The target was the DUF1659 domain-containing protein of Mesobacillus maritimus.

Target sequence: MAQQHIKNTRLTLVYETGLNEKGEPIFKGKSYSTIKMSATADQLHQAAVALSGLCVNPLSSIERTDNYDVM

Starting antibody Fv, numbered sequentially along each chain: VH: EVQLVQSGGDLVQPGGSLRLSCAVSGFTDNYAIDTWVRQAPGRGLEWVSLIINSVLDNYADSVKGRFTISRDNSKNTLYLQMNSLRVEDTAVYYCARTGGILGGRARLAYWGQGTLVTVSS VL: DIQMTQSPSALSASVGDRVTITCQASQDEDMHVNWYQQKPGKAPKLLIYDSSNLQTGVPSRFSGGGSGTDFTFTISSLQPEDIATYYCHQIYDLRMTFGQGTKVELK

The two are predicted to dock like this:
């Protein structure tokens, strides 16, 4: 029977940094790949909110990416 | 109102271990960044480590692999476990934290009183 | 990673003098820059946050400014109790960086 094992978790914060020539939002992402793999969605959201306070630009979205080994 | 009270400083030999504690009283939440900052005698401030919500941490290169930051949320206490201590780790160690959701997350508004760690033969 | 280059390393001034300290970040990452005062034997104390905002309870003779990579800290009229070492500071990418400090002494 095949199994999957979490390999790593990445947290990405997407910030709105301004407008382009057409008046559309410009976005900039910042990723963190040292997240504890046992982190819950609540813990990740709380960490993202804490991290967003370090940037003067407004936070637009929070993304979690999990990679697995299938074996 | 928010107070950081430190303990655990000592004189240790090179290669030894020591755990520093920083008890936080007053308002707390899971949105603050906790940190350790050290100052060798006669020197400037040097960042050591930070932790966010027990899920993210990072270390200065000079201590990576030897020091471990942790937090016990039930005791509202920050720790720094220092292993394989070297003479150059001799310093006053401060804990410090940012505000939480309401109190400024980009500035260290709260500092402990400092505790001396001396590493010598 | 971001370095904070603080200048000068030390200065001497008389009571009443205007004192200016500068801090240059190695790159602009839209981060907050803060200033701390440290007196001998004491923990640092936050004075200025986010470049120019005065922390509650801090005298108005202290001010900050600048943007991008170039930041300044000013004491408009030096008082004897302002003799201390001053540090600029930022947090970026899960790291914190302090400037090397500026020791302010009486002439």
């Amino acid at each position: 029977m095949a199994q999957q094992h979490i390999k790593n978790t990445r947290l990405t914060l997407v910030y709105e940094t301004g407008l382009n020539e057409k008046g559309e939002p410009i976005f900039k992402g910042k990723s963190y790949s040292t997240i504890k793999m046992s982190a819950t969605a609540d813990q990740l959201h709380q960490a993202a909110v804490a991290l967003s306070g370090l940037c003067v630009n407004p936070l637009s979205s929070i993304e979690r990416t999990d990679n697995y080994d299938v074996m | 109102e928010v107070q950081l009270v430190q303990s655990g400083g000592d004189l240790v030999q090179p290669g030894g271990s020591l755990r520093l504690s920083c008890a936080v009283s007053g308002f707390t939440d899971n949105y603050a960044i906790d940190t350790w900052v050290r100052q060798a005698p006669g020197r400037g401030l040097e960042w050591v480590s930070l932790i966010i919500n027990s899920v993210l941490d990072n270390y200065a290169d000079s201590v990576k692999g030897r020091f471990t930051i942790s937090r016990d949320n039930s005791k509202n206490t920050l720790y720094l476990q220092m292993n394989s201590l070297r003479v150059e780790d001799t310093a006053v160690y401060y804990c410090a934290r940012t505000g939480g959701i309401l109190g400024g997350r980009a500035r260290l508004a709260y500092w402990g009183q400092g505790t001396l760690v001396t590493v010598s033969s | 990673d971001i370095q904070m280059t603080q200048s000068p390393s030390a200065l001497s001034a008389s009571v009443g003098d205007r004192v200016t300290i500068t801090c240059q970040a190695s790159q602009d990452e839209d981060m907050h820059v803060n200033w701390y005062q440290q007196k001998p034997g004491k923990a640092p104390k936050l004075l200025i946050y986010d470049s120019s905002n005065l922390q509650t309870g801090v005298p108005s003779r202290f001010s900050g400014g600048g943007s991008g990579t170039d930041f300044t800290f000013t004491i408009s009229s030096l008082q004897p109790e302002d003799i201390a070492t001053y540090y600029c500071h930022q947090i970026y990418d899960l790291r914190m960086t302090f400037g090397q400090g500026t020791k302010v002494e009486l002439k």

All structures and binding outcomes described here were computed predictions rather than measurements.

## Mutant 1

By the model's reckoning, the light-chain p.Asp30Ala/p.Ile91Val/p.Tyr92His mutant bound about as well as the starting design, which was retained. Light-chain Ala30 kept the backbone hydrogen bond with target Val56 but lost the aspartate's bond to target Asn57. Light-chain Val91 still met target Leu54, and His92 gave up only a marginal contact with target Lys30, suggesting that little of value had been removed.

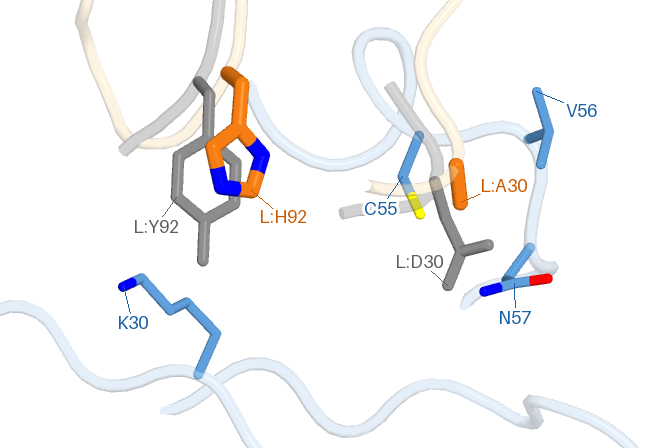
Light-chain p.Asp30Ala/p.Tyr92His near target Lys30, Val56 and Asn57, with old side chains in gray, new ones in orange and target residues in blue. Here and below, any dashes link polar atoms that lie close in one sampled model; the text counts only contacts that most of the models share.

## Mutant 2

Following heavy-chain p.Tyr31Asn/p.Ile52Val and light-chain p.Ile91Leu, the complex was predicted to be more stable, and this became the best design so far. Heavy-chain Asn31 kept the tyrosine's contact with target Val49, though not with Gln46. Heavy-chain Val52 still lay against target Ala47 and Leu51, as did light-chain Leu91 against target Leu54, while heavy-chain Asn53 and Ser54 newly engaged target Ala47 and Gln43, respectively. The reshaped side chains may have fitted the helical surface better, although none could be credited alone.

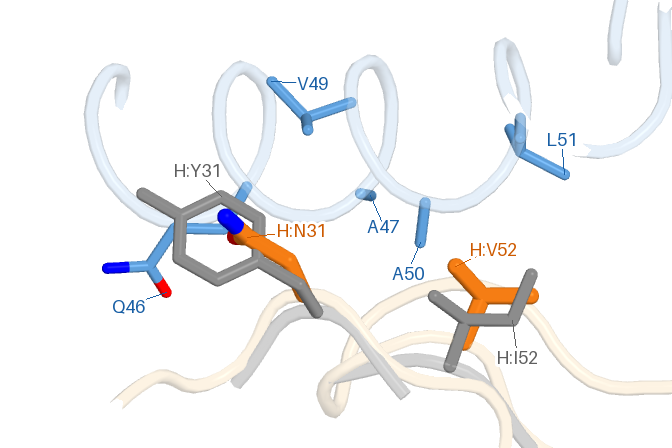
Heavy-chain p.Tyr31Asn/p.Ile52Val beside target Gln46, Ala47, Val49 and Leu51.

## Mutant 3

The binder with heavy-chain p.Val52Leu/p.Asn53Thr/p.Arg105Tyr was predicted to fall far short of the best design so far. Previously, heavy-chain Val52 had rested against target Ala47 and Leu51, while heavy-chain Asn53 and Arg105 hydrogen-bonded to target Gln46 and the Gly53 backbone, respectively. The mutant could not be placed reliably on the target, so the fate of these contacts was unknown.

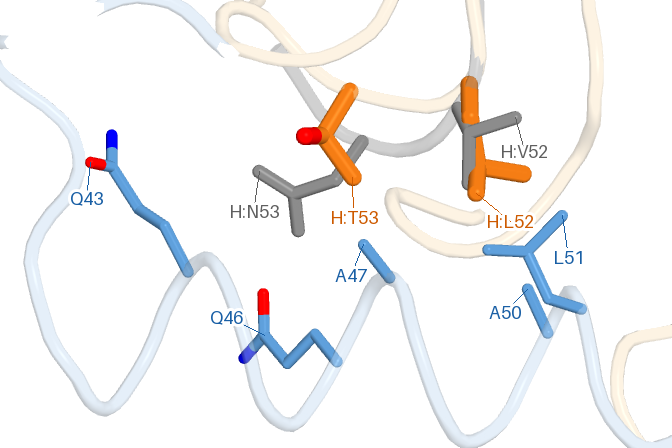
Heavy-chain p.Val52Leu/p.Asn53Thr with target Gln46, Ala47 and Leu51.

## Mutant 4

In the model, heavy-chain p.Asn30Ser/p.Ser54Asp with light-chain p.Leu91Arg gave a much weaker binder than the best design so far. Heavy-chain Ser30 gained a hydrogen bond to target Gln46, but heavy-chain Asp54 lost the serine's bond to target Gln43. Light-chain Arg91 bonded to the backbone of target Leu51, and the binder shifted, separating heavy-chain Ile33 and Leu56 from target Leu54 and Leu51. A charge beside these leucines was plausibly costly.

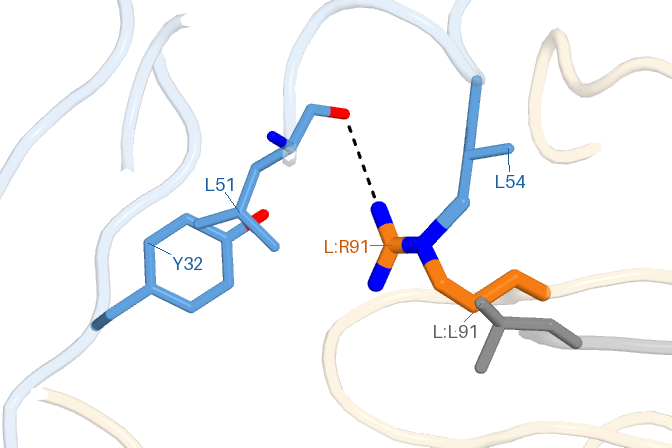
Light-chain p.Leu91Arg among target Tyr32, Leu51 and Leu54.

## Mutant 5

After heavy-chain p.Ser54Val/p.Leu102Pro, the computed complex was more stable, and both substitutions were carried forward. Heavy-chain Val54 exchanged hydrogen bonds to target Lys36 and Gln43 for packing against Gln43. Its neighbour Val55 left target Ala39 and settled among target Ile35, Leu44 and Ala47. Heavy-chain Pro102, like the leucine before it, made no lasting contact, so better burial of Val55 offered a possible explanation, although neither substitution was tested alone.

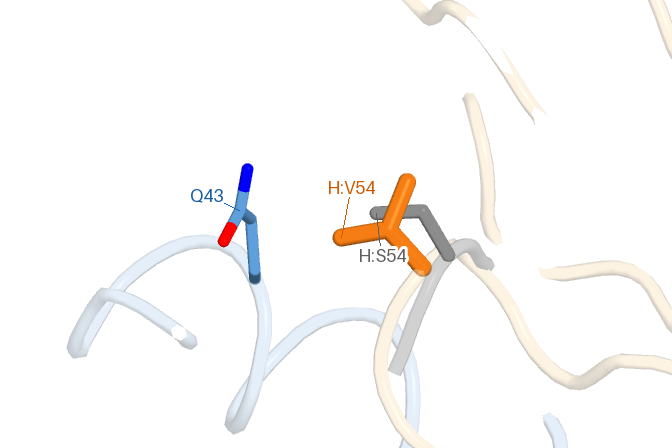
Heavy-chain p.Ser54Val next to target Gln43.

## Mutant 6

The binder with heavy-chain p.Ile101Gly/p.Gly104Val and light-chain p.Glu29Ala was predicted to outbind the best design so far, and replaced it. Heavy-chain Gly101 largely withdrew from target Val49, where heavy-chain Pro102 took over. Heavy-chain Val104 only grazed target Gly53, and light-chain position 29 remained out of contact. Heavy-chain Arg105 gained hydrogen bonds to the backbone of target Gly53 and Cys55, whereas light-chain His32 and Leu94 lost target Leu54 and Leu51. The benefit thus seemed indirect, perhaps arising from a rearranged CDR-H3 loop.

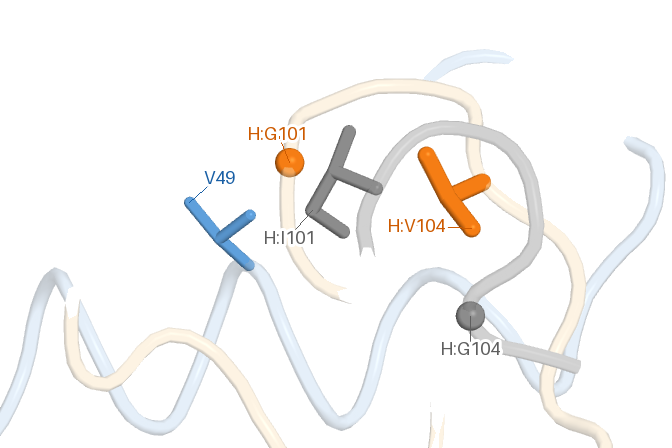
Heavy-chain p.Ile101Gly/p.Gly104Val with target Val49.

## Mutant 7

As modelled, the mutant carrying heavy-chain p.Val54Ser/p.Gly101Ile and light-chain p.Leu91Ile bound more weakly than the best design so far. Light-chain Ile91 still met target Leu54, but heavy-chain Ser54 lost the packing against target Gln43, and heavy-chain Ile101 found no steady partner. Heavy-chain Val55 also parted from target Leu44, and the salt bridge between light-chain Asp93 and target Lys30 broke. These reversions apparently loosened contacts beyond their own positions.

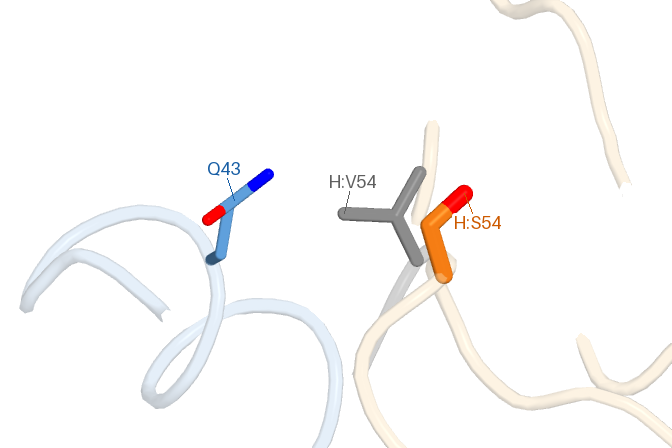
Heavy-chain p.Val54Ser beside target Gln43.

## Mutant 8

Following heavy-chain p.Asn30Val/p.Val52Ile and light-chain p.Leu91Asn, the predicted complex was far less stable. Heavy-chain position 30 remained peripheral, and Ile52 preserved the contacts with target Ala47 and Leu51, though heavy-chain Val55 lost target Leu44. Light-chain Asn91 scarcely reached target Leu54, suggesting that a polar amide was a poor substitute for leucine against this nonpolar residue.

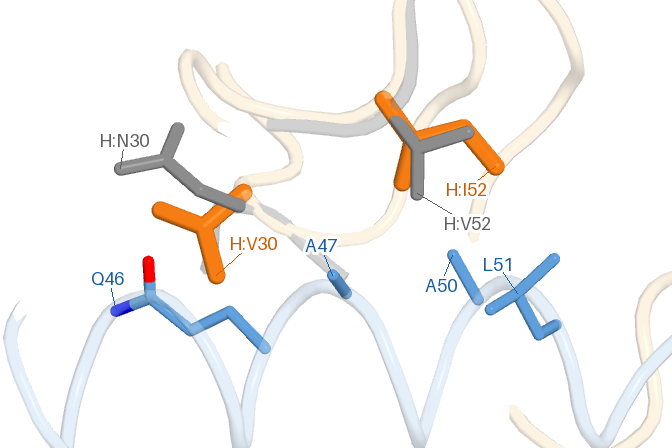
Heavy-chain p.Asn30Val/p.Val52Ile near target Gln46, Ala47 and Leu51.

## Mutant 9

The binder with heavy-chain p.Val55Asn/p.Pro102Gln was expected to underperform the best design so far by a wide margin. Heavy-chain Val55 had nestled among target Ile35, Gln43, Leu44 and Ala47 and shared a backbone hydrogen bond with Lys36; the asparagine merely leaned on Lys36. Heavy-chain Gln102 retained little of the proline's contact with target Val49. Both polar replacements probably sacrificed hydrophobic burial.

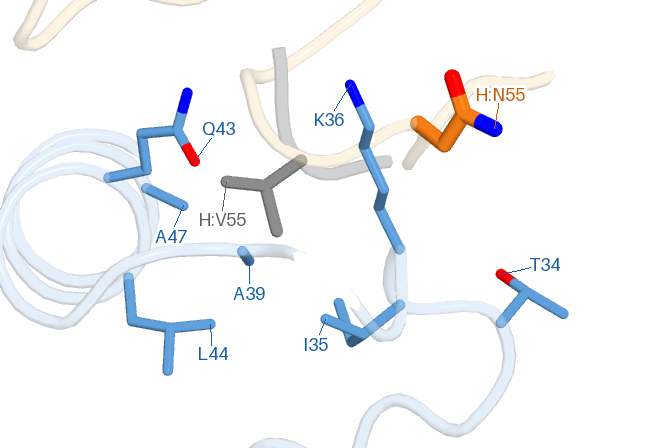
Heavy-chain p.Val55Asn with target Ile35, Lys36, Gln43, Leu44 and Ala47.

## Mutant 10

By the model's estimate, heavy-chain p.Ile33Leu/p.Pro102Ala with light-chain p.Leu91Val produced a weaker binder than the best design so far. Heavy-chain Leu33 made fuller contact than the isoleucine, reaching target Ala50 and Leu54. However, the smaller heavy-chain Ala102 and light-chain Val91 only brushed target Val49 and Leu54, respectively, and the salt bridge to target Lys30 disappeared. The losses seemed to outweigh the gain.

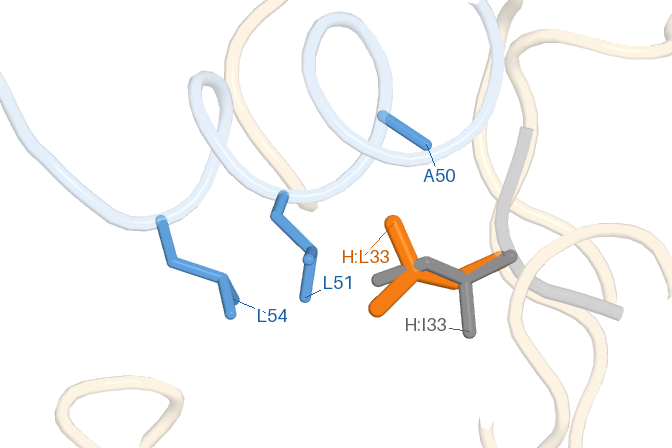
Heavy-chain p.Ile33Leu beside target Ala50, Leu51 and Leu54.

## Mutant 11

With heavy-chain p.Val54Ala/p.Gly101Arg, the complex was computed to be less stable. Heavy-chain Arg101 remained as marginal to target Val49 as the glycine had been. Heavy-chain Ala54 traded packing against target Gln43 for a backbone hydrogen bond to target Lys36, and heavy-chain Val55 retreated from target Ile35, Leu44 and Ala47 to Ala39. This reversed the movement in mutant 5, supporting the inference that heavy-chain Val54 helped seat its neighbour.

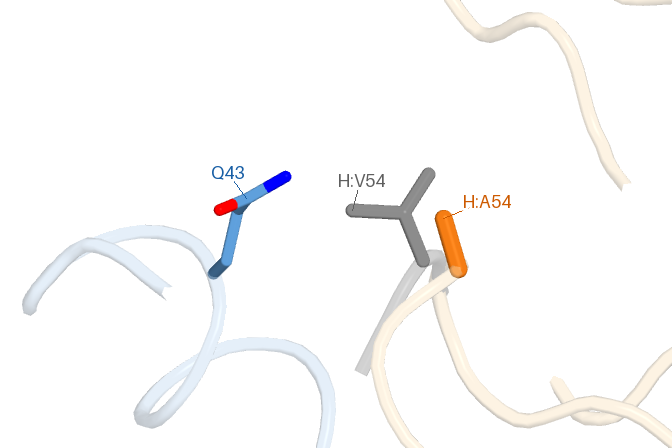
Heavy-chain p.Val54Ala next to target Gln43.

## Mutant 12

The binder with heavy-chain p.Val52Tyr/p.Arg105Tyr trailed far behind the best design so far in predicted binding. No dependable arrangement of the complex emerged, so new contacts could not be assigned. Tyrosine may have been too bulky for the valine's place against target Ala47 and Leu51, or unable to reproduce the arginine's bonds to the backbone of target Gly53 and Cys55.

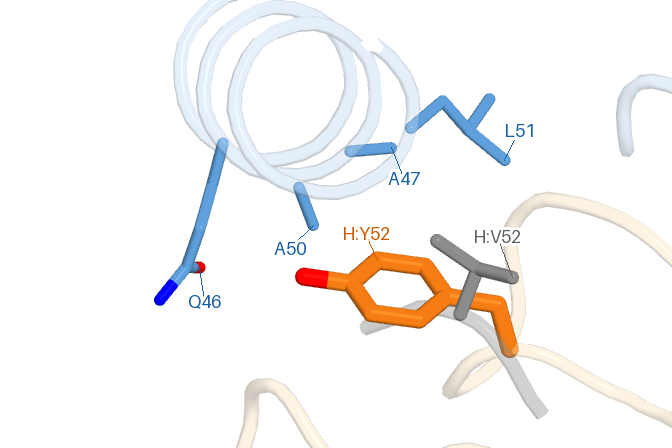
Heavy-chain p.Val52Tyr with target Ala47, Ala50 and Leu51.

## Mutant 13

According to the model, the mutant with heavy-chain p.Val55Phe/p.Arg105Val and light-chain p.Leu94Ile was a far weaker binder than the best design so far. Its placement was too uncertain for contacts to explain the result. Phenylalanine may have overfilled the site by target Ile35 and Leu44, and a valine side chain could not donate the arginine's hydrogen bonds. Whether light-chain Ile94 kept the leucine's contact with target Tyr32 was unknown.

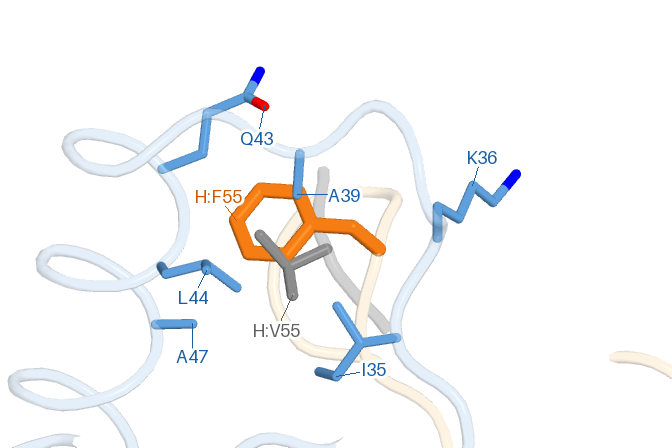
Heavy-chain p.Val55Phe with target Ile35, Gln43, Leu44 and Ala47.

## Mutant 14

Following heavy-chain p.Asn30Tyr/p.Asn31Leu/p.Gly101Trp, the modelled complex was less stable. Heavy-chain Tyr30 and Leu31 both added packing against target Gln46, but heavy-chain Trp101 made no persistent contact. Heavy-chain Pro102 and Asn53 lost target Val49 and Ala47, respectively, and heavy-chain Arg105 altered its bonding to target Gly53. Added bulk at the periphery may have disturbed more useful interactions.

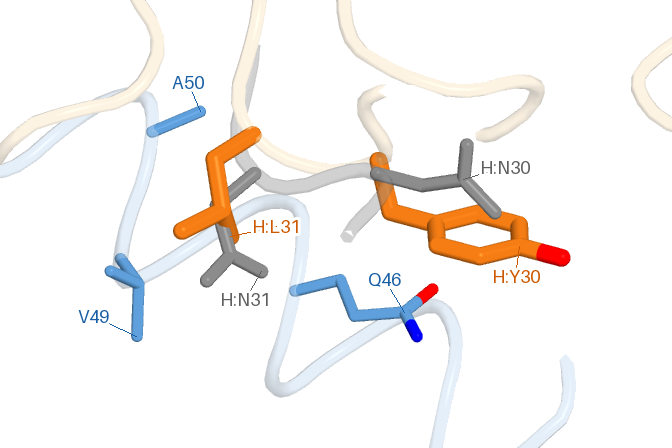
Heavy-chain p.Asn30Tyr/p.Asn31Leu near target Gln46, Val49 and Ala50.

## Mutant 15

The binder with heavy-chain p.Val55Asn/p.Ala106Asp and light-chain p.Leu91Val was predicted to underperform the best design so far severely. Heavy-chain Asn55 hydrogen-bonded to target Lys36 and Gln43 but abandoned the valine's nonpolar partners. Heavy-chain Asp106 lost the alanine's backbone bond with target Gly53 and its fit against Gly53 and Leu54, while light-chain Val91 hardly reached that leucine. Polar bonding apparently could not compensate for the lost packing.

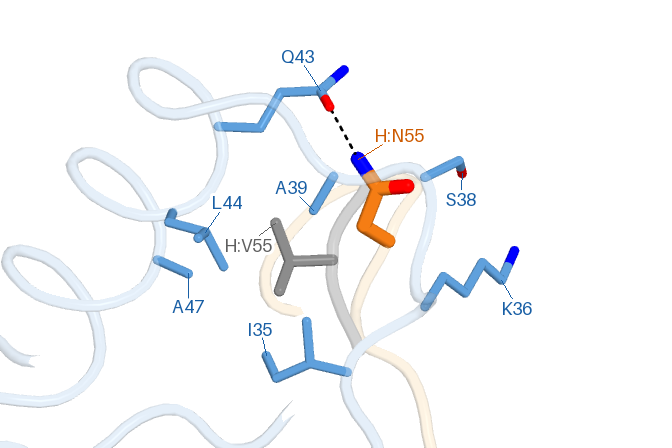
Heavy-chain p.Val55Asn among target Ile35, Lys36, Ala39 and Gln43.

## Mutant 16

By the model's reckoning, heavy-chain p.Val52Ser/p.Gly101Asp with light-chain p.Leu94Ile made a much weaker binder than the best design so far. No trustworthy binding geometry was obtained, leaving the cause open. Serine would have offered less nonpolar surface than valine to target Ala47 and Leu51, but the added charge or the altered branching beside target Tyr32 could also have contributed.

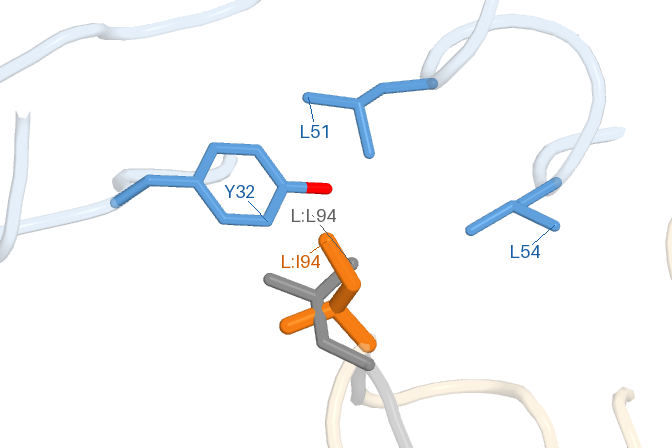
Light-chain p.Leu94Ile with target Tyr32, Leu51 and Leu54.

## Mutant 17

After heavy-chain p.Asn31Ser and light-chain p.Leu91Arg, the predicted stability of the complex fell sharply. Heavy-chain Ser31 preserved the contact with target Val49, and light-chain Arg91 still lay against target Leu54 while bonding to the Gly53 backbone. However, heavy-chain Arg105 lost its bond to target Cys55, and heavy-chain Asn53 left target Ala47. As in mutant 4, burying a charge may have cost more than the new hydrogen bond returned.

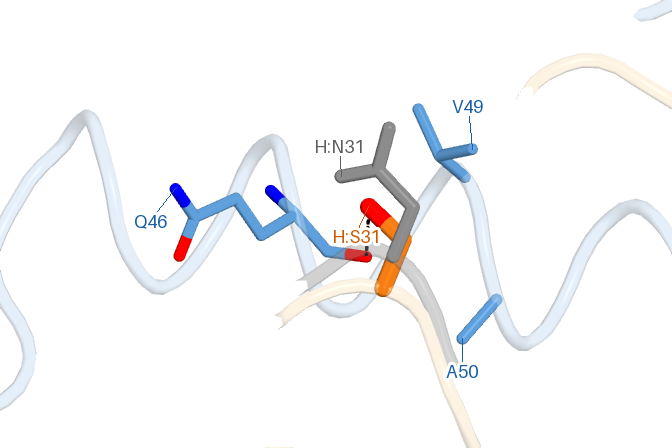
Heavy-chain p.Asn31Ser beside target Gln46, Val49 and Ala50.

## Mutant 18

The binder with heavy-chain p.Asn31Asp/p.Gly101Ser and light-chain p.Leu91Thr was computed to perform far worse than the best design so far. Heavy-chain Asp31 kept target Val49 and added Ala50, but the short light-chain Thr91 only skimmed target Leu54. Heavy-chain Ser101 had no stable partner, and Arg105 lost its bonds to target Gly53 and Cys55. A looser hold on this end of the helix probably contributed.

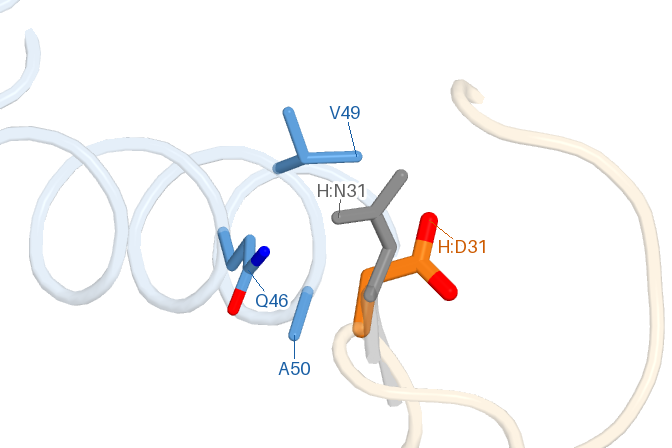
Heavy-chain p.Asn31Asp near target Gln46, Val49 and Ala50.

## The final design and the preferences of the target

Mutant 6 was the best design overall and was predicted to bind far better than the starting antibody, through a confidently modelled interface. It had accumulated heavy-chain p.Tyr31Asn/p.Ile52Val/p.Ser54Val/p.Ile101Gly/p.Leu102Pro/p.Gly104Val and light-chain p.Glu29Ala/p.Ile91Leu.

Final sequence: VH: EVQLVQSGGDLVQPGGSLRLSCAVSGFTDNNAIDTWVRQAPGRGLEWVSLIVNVVLDNYADSVKGRFTISRDNSKNTLYLQMNSLRVEDTAVYYCARTGGGPGVRARLAYWGQGTLVTVSS VL: DIQMTQSPSALSASVGDRVTITCQASQDADMHVNWYQQKPGKAPKLLIYDSSNLQTGVPSRFSGGGSGTDFTFTISSLQPEDIATYYCHQLYDLRMTFGQGTKVELK

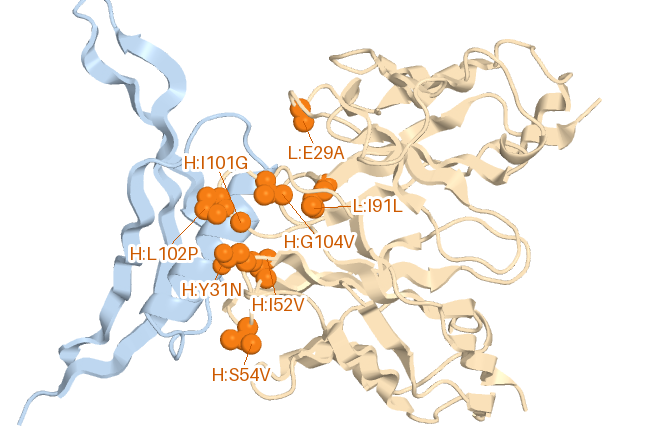
The whole final complex, with the target in pale blue, the binder in pale orange and side chains that differ from the start as orange spheres.

The predictions favored compact aliphatic side chains against the target's helical surface. In CDR-H2, heavy-chain Val52 covered target Ala47 and Leu51, while heavy-chain Val55, apparently positioned by Val54, sat among target Ile35, Leu44 and Ala47. Heavy-chain Asn31 and Pro102 met target Val49, with glycine preferred before the proline. Target Leu54 was best served by heavy-chain Ala106 and light-chain Leu91, and target Tyr32 was covered by heavy-chain Leu56 and light-chain Leu94.

Around this core, the predictions favored polar residues with defined partners: heavy-chain Asn53 for target Gln46, heavy-chain Arg105 for the backbone of target Gly53 and Cys55, and light-chain Asp93 for target Lys30. They disfavored aromatic or polar residues at heavy-chain positions 52 and 55, replacement of heavy-chain Arg105, an acid at heavy-chain position 106, and charged, polar or shorter replacements for light-chain Leu91. Because every mutant combined substitutions, these preferences remained inferences, best supported where they recurred in different combinations.